A site built mostly from helices poses a problem of mixed chemistry: a binder has to cover a long run of nonpolar side chains while accommodating the polar and charged groups scattered along it. Here the site belongs to the WXG100 family type VII secretion target from Actinomyces sp. oral taxon 448, and the binder is a 77-residue minibinder that meets it with two helices. Nothing here is measured; every structure and outcome is a computed prediction.

Target sequence: MRSMIVADLDVSEDTLPSLSSVLRSGASGLDSDVSGLSGSLAATRTQWTGLASDAAAVAHAGWAARMRTQTDYAEQLAAAVDRAVTLYQEAETTVSRLWSL

Starting binder: SKKPKKLKKQIKEVAKDAKKIEESIEKIFDAVKSLKGDDGFDPFILELALKIVENLKKYMEEFKKIIKKLEKLAKKQ

Computed backbone of the complex, before any changes:
Amino acid sequence: MRSMIVADLDVSEDTLPSLSSVLRSGASGLDSDVSGLSGSLAATRTQWTGLASDAAAVAHAGWAARMRTQTDYAEQLAAAVDRAVTLYQEAETTVSRLWSL
Amino acid sequence: SKKPKKLKKQIKEVAKDAKKIEESIEKIFDAVKSLKGDDGFDPFILELALKIVENLKKYMEEFKKIIKKLEKLAKKQ
Repeated sequence: MRSMIVADLDVSEDTLPSLSSVLRSGASGLDSDVSGLSGSLAATRTQWTGLASDAAAVAHAGWAARMRTQTDYAEQLAAAVDRAVTLYQEAETTVSRLWSL
Repeated sequence: SKKPKKLKKQIKEVAKDAKKIEESIEKIFDAVKSLKGDDGFDPFILELALKIVENLKKYMEEFKKIIKKLEKLAKKQ
């Protein structure tokens, strides 16, 4: 088995970072921040009821769902990127083996 | 006598959380943008990532309008 030399591909300090890493970390952090805002908004309803409060809750629900759709897309894209990187690494390993012949 | 003051404080917390979300979106944008010149990335994949960020910014702007309405209503009492 021939390993790729990480130091030569030490491209190094994270030239393979990733888009996947950025998307996953960003999606997770955003989901958390949106949940925090949902809690803060819900707290206002203990002090404020009526048509305006109800309308804000409905608008928030729609907005939160749209935000989650985007963070879900980011997670799906991150997974697709990870699979592509794995396939690329497998192809590179195969070529390296053939080369050594 | 504290009721309107407490509601204003709570709405300020919502606005603070919204700003935190805005800042998180900008961090994602900056990170994705910094990868744009990297020869190792598929330009199409980067465009999909930037489109996601664009949608997040759009929806955040929509929500900020709701926050402004809430702030105005809290002042009227």

Mutations are always in the binder. Each variant is made from, and compared with, the baseline, meaning the best design so far.

The first variant is K6R, in helix 1, where the lysine rests against target Q47. With K6R in place, the target is predicted to be engaged about as well as by the baseline. The arginine also rests on Q47, so one long, positive side chain seems to serve as well as the other. K6 stays.

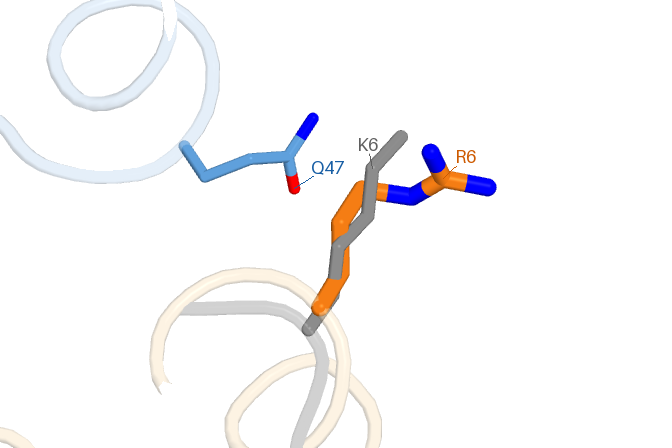
K6R beside target Q47, with the old side chain in gray, the new one in orange and target residues in blue. Here and below, any dashes link polar atoms that lie close in one sampled model; a bond that most other predictions lack is treated as absent in the text.

L48W changes a helix 2 leucine that lies against target L77. Once it carries L48W, the binder is predicted to bind more loosely. The tryptophan still meets L77, but elsewhere the salt bridge from binder K20 to target D33 disappears. The bulky indole finds no new partner and may shift how the helices sit. L48 stays.

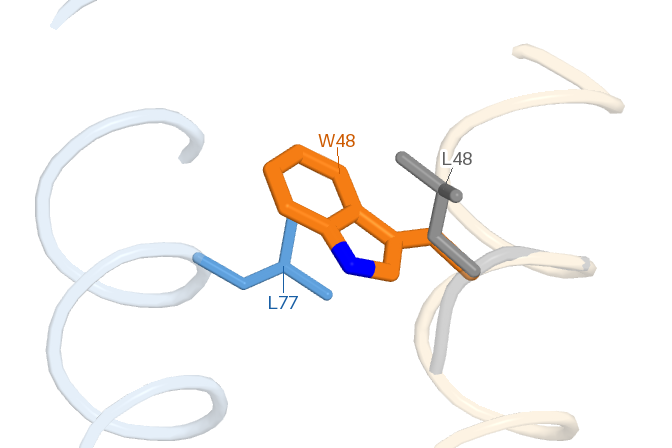
L48W beside target L77.

The next variant combines D17L, I21V and I52W. In helix 1, D17 touches target L37 and hydrogen-bonds to S40, while I21 sits among target D33, V34, L37 and W63. In helix 2, I52 contacts target Q70, Y73 and A74. In the model, these mutations render the binder far less sticky toward the target. No reliable bound arrangement emerges, so there are no new contacts to read. A lost hydrogen bond, a cavity at position 21 or crowding at position 52 could each contribute, and the variant cannot separate them. All three are dropped.

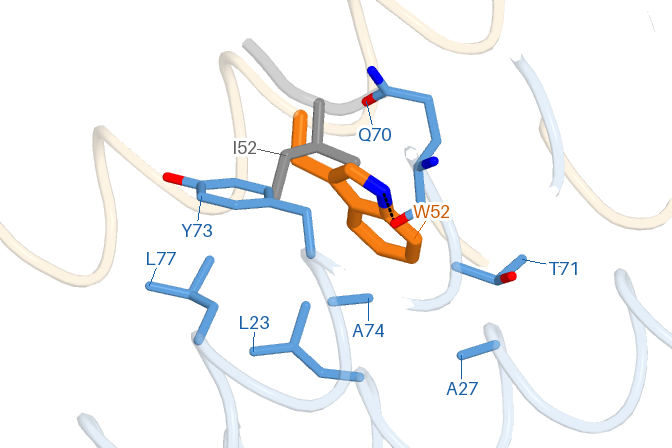
I52W among target L23, A27, Q70, T71, Y73, A74 and L77.

S24R replaces a helix 1 serine that hydrogen-bonds to target D33. With S24R, the binder is predicted to hold the target far more firmly. The arginine forms a salt bridge with D33, lies along target G29 and L30, and hydrogen-bonds to the backbone of G29. Glycine leaves a helix backbone accessible, which probably lets this long side chain settle close to the surface while pairing its charge with the aspartate. The S24R variant becomes the baseline.

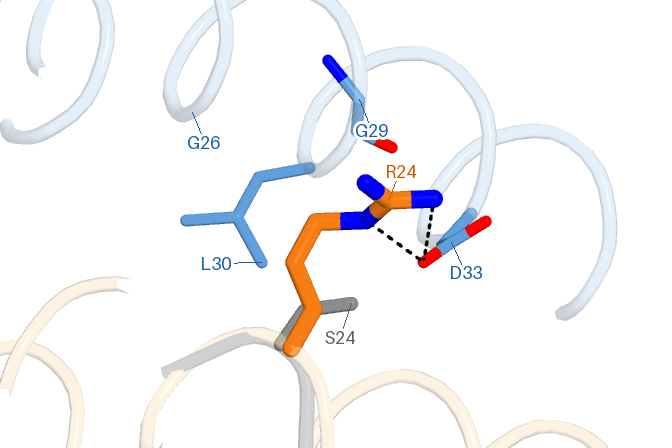
S24R with target G26, G29, L30 and D33.

A18I, I21K and Y59Q come together. Binder A18 only grazes target L37, and I21 contacts target D33, V34, L37 and W63. Y59, in helix 2, lies against target R66, M67 and Q70 and has a backbone hydrogen bond to W63. The computed grip of this variant loosens greatly, and the binder can no longer be placed on the target with confidence. Burying a lysine in the largely nonpolar surroundings of position 21 is a plausible cost, though either of the other mutations may matter as much. None is kept.

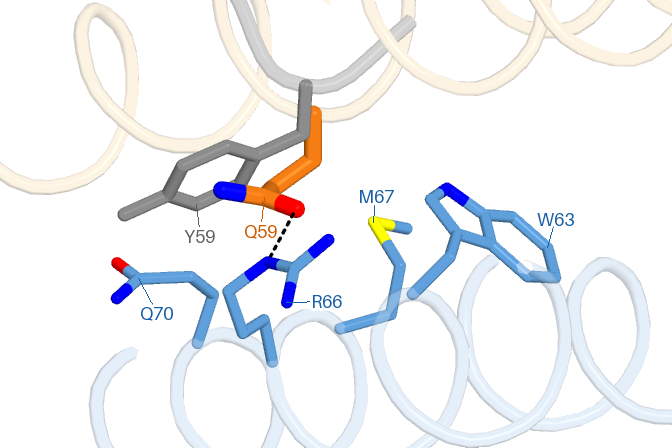
Y59Q with target W63, R66, M67 and Q70.

V14S alters a helix 1 valine seated against target S40 and L41. The V14S variant is predicted to be a far worse binder than the baseline. The serine only brushes target L37 and L41, and its neighbours change too: binder D17 loses its hydrogen bond to target S40, binder I21 leaves target L37, and binder Q10 trades its hydrogen bond to the target A43 backbone for one to T44. A new contact between binder M60 and target M67 does not compensate. The valine likely provides a nonpolar seat that positions this part of the helix, and it stays.

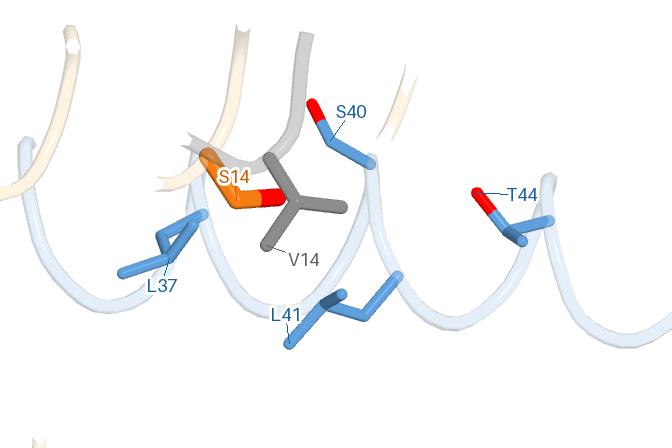
V14S with target L37, S40, L41 and T44.

A31I enlarges a helix 1 alanine that touches target V22. With A31I in place, the modelled binder engages the target about as well as the baseline does. The isoleucine keeps V22 and also reaches target P17, in a loop. Extra contact at this edge of the site appears to be worth little, and A31 stays.

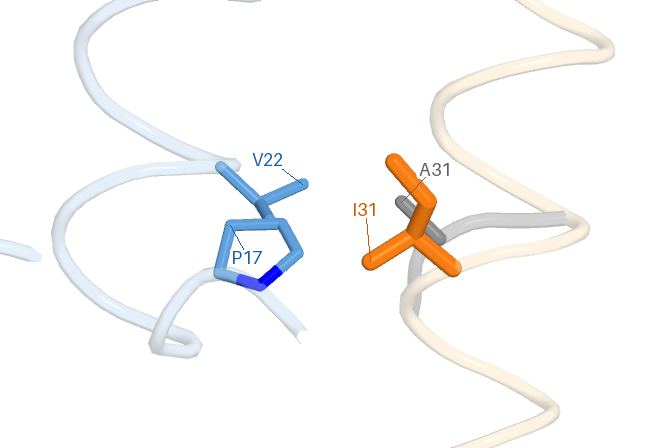
A31I with target P17 and V22.

R24T returns to the arginine that pairs with target D33, lies along G29 and L30, and bonds to the G29 backbone. Once R24T is introduced, the binder is expected to bind more loosely. The threonine touches L30 and hydrogen-bonds to D33, but the salt bridge and the contacts with G29 are gone. Since both serine and threonine fall short of arginine, reach and positive charge seem to offer more here than a short hydroxyl side chain can. R24 stays.

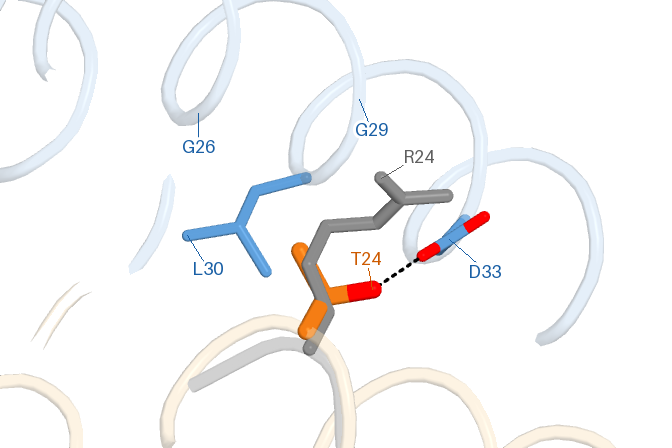
R24T with target G26, G29, L30 and D33.

L48Y revisits the leucine that contacts target L77. In the prediction, L48Y renders the binder about as sticky as before. The tyrosine keeps the L77 contact and adds no other. This position apparently accommodates a single ring more easily than the fused rings of tryptophan, without profiting from either. L48 is retained.

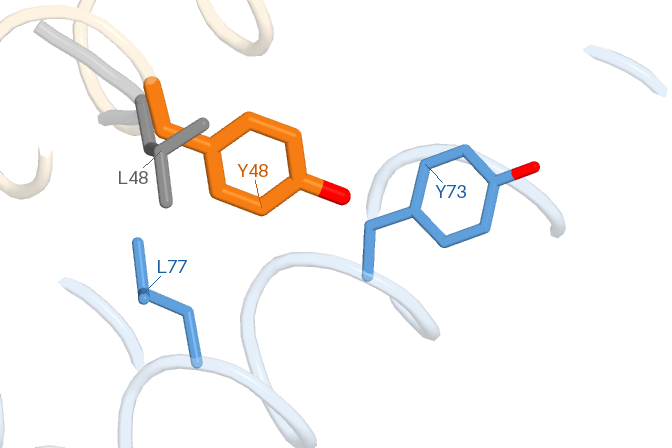
L48Y with target Y73 and L77.

L56F changes a helix 2 leucine lodged among target L30, M67 and Q70. With L56F, the binder is predicted to hold the target less firmly. The phenylalanine keeps those partners and adds target T71, so the contacts alone do not explain the loss. A rigid ring may simply fit poorly in a space that leucine already fills. L56 stays.

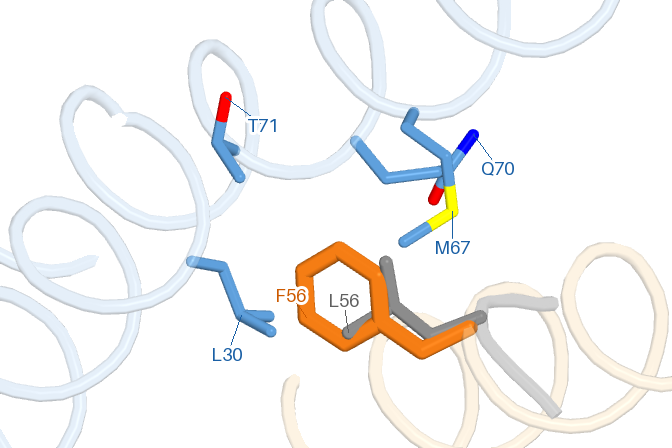
L56F with target L30, M67, Q70 and T71.

Y59K replaces the tyrosine that lies against target R66, M67 and Q70 and has a backbone hydrogen bond to W63. The modelled grip of the Y59K variant loosens sharply. The lysine keeps the backbone bond and still touches R66 and M67, but it loses Q70, and binder I21 comes away from target W63. A positive charge next to R66, over the nonpolar M67, is probably unfavorable. Y59 remains in the baseline.

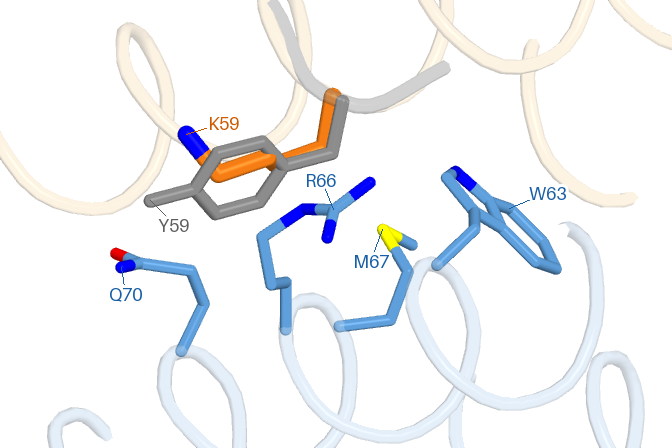
Y59K with target W63, R66, M67 and Q70.

K69W changes a helix 2 lysine that has no lasting contact with the target. The K69W variant is predicted to be a better binder than the baseline. The tryptophan lies over target A52 and A56, and binder Q10 gains a contact with target Q47. The small alanines likely leave a shallow nonpolar patch that a broad indole can cover. K69W joins S24R in the baseline.

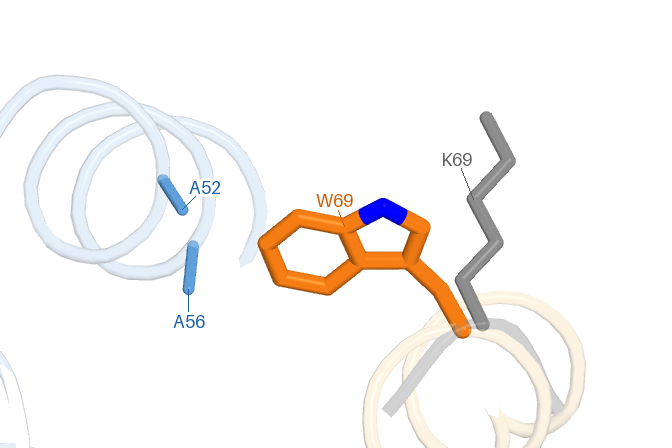
K69W with target A52 and A56.

K3Q alters a lysine at the start of helix 1, also without a steady partner on the target. With K3Q in place, predicted engagement is about the same as for the baseline. The glutamine just skims target Q47, presumably too lightly to matter. K3 stays.

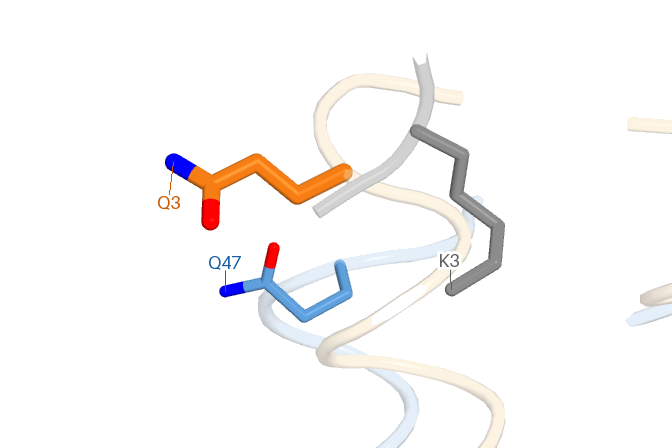
K3Q beside target Q47.

I45F, Y59L and F63E all fall in helix 2. I45 makes only glancing contact with target L19, L77 and V81. Y59 lies against target R66, M67 and Q70, with its backbone bond to W63, and binder F63 rests on target L37 and W63. Once it carries these mutations, the binder is predicted to bind more tightly.

F45 now spreads over target L77, A80, V81 and A84. L59 keeps the backbone bond and contacts target W63, R66 and M67, while binder E63 still touches target L37 and W63 and adds a hydrogen bond to H60. Elsewhere, binder L70 gains target A56, and binder Q10, K20 and I21 lose their packing against target Q47, D33 and W63, respectively. The gain may come from fuller nonpolar coverage at position 45, the fit of an uncharged leucine at 59 or the new hydrogen bond at 63; no variant isolates any of them. All three enter the baseline.

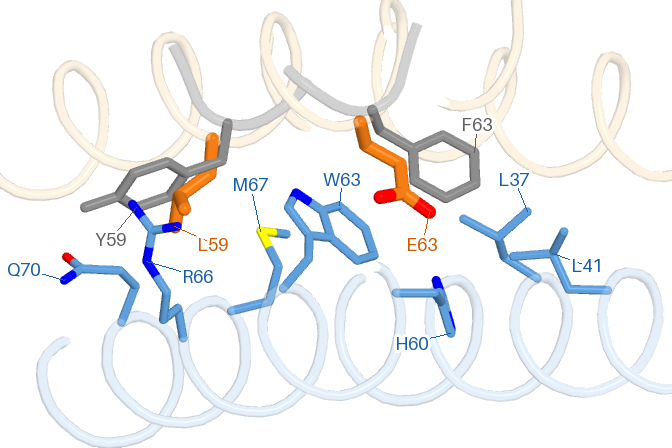
Y59L and F63E with target L37, L41, H60, W63, R66, M67 and Q70.

L46I swaps a helix 2 leucine touching target L19 for its isomer. In the model, L46I leaves the binder about as sticky as it was. The isoleucine meets L19 too, which suggests that this contact is insensitive to where the side chain branches. L46 stays.

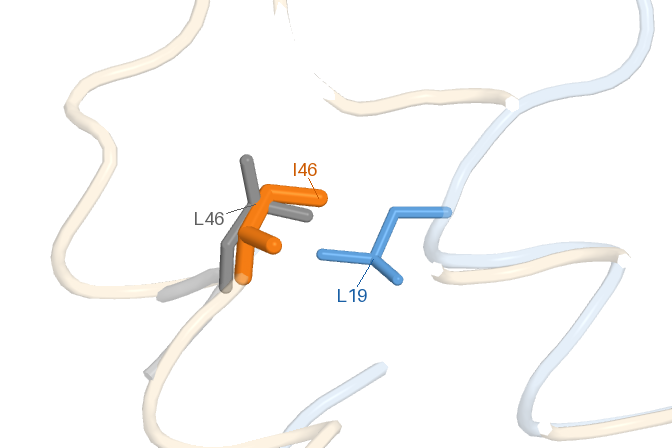
L46I beside target L19.

L7V shortens a helix 1 leucine that contacts target T44, Q47 and W48. With L7V, the binder is predicted to hold the target about as firmly. The valine keeps Q47 and W48 but loses T44, while binder A74 gains a contact with target W48. These small changes may offset each other, and L7 stays.

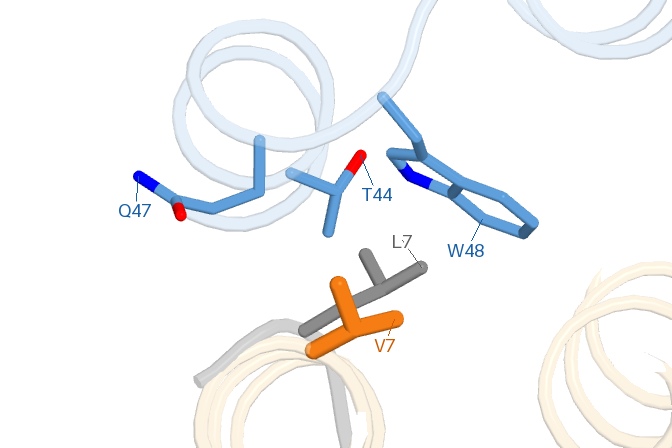
L7V with target T44, Q47 and W48.

The best design overall carries S24R, I45F, Y59L, F63E and K69W. It is predicted to bind far better than the starting binder, and its interface is modelled with confidence.

Final binder: SKKPKKLKKQIKEVAKDAKKIEERIEKIFDAVKSLKGDDGFDPFFLELALKIVENLKKLMEEEKKIIKWLEKLAKKQ

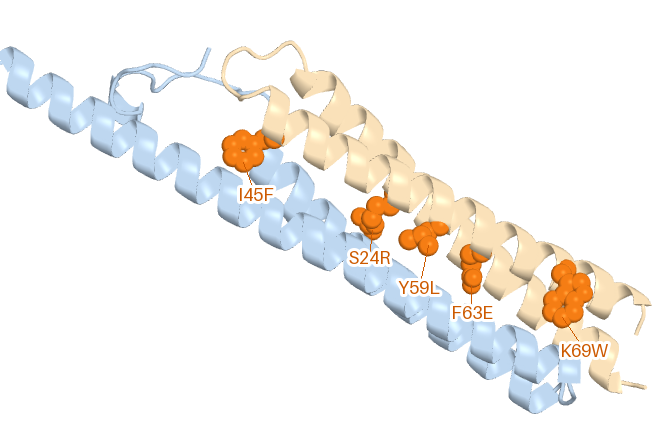
The whole final complex, with the target in pale blue, the binder in pale orange and the side chains that differ from the start as orange spheres.

Against this target, the predictions favor a long nonpolar face on both binder helices, accompanied by well-placed polar groups. Binder V14, I21, I28, I52 and L56 line that face, with valine much preferred to serine at 14 and leucine preferred to phenylalanine at 56. The clearest single gains come from arginine at 24, which reaches target D33 and the G29 backbone, and tryptophan at 69, which covers target A52 and A56. Binder F45, L59 and E63 are favored as a set. The best model also retains polar links from binder Q10, D17, N55 and E62 to the target's A43 backbone, S40, Q70 and R66, respectively, though none of these positions is tested alone.

The predictions disfavor lysine at binder position 59, a short hydroxyl side chain at 14 or 24, and tryptophan at 48, as well as both combinations that replace I21. The substitutions tried at 3, 6, 7, 31 and 46 make little difference. Added bulk appears most useful where it covers open nonpolar surface on the target's helices, and it brings no predicted gain at 48 or 56, where a leucine already sits against the target.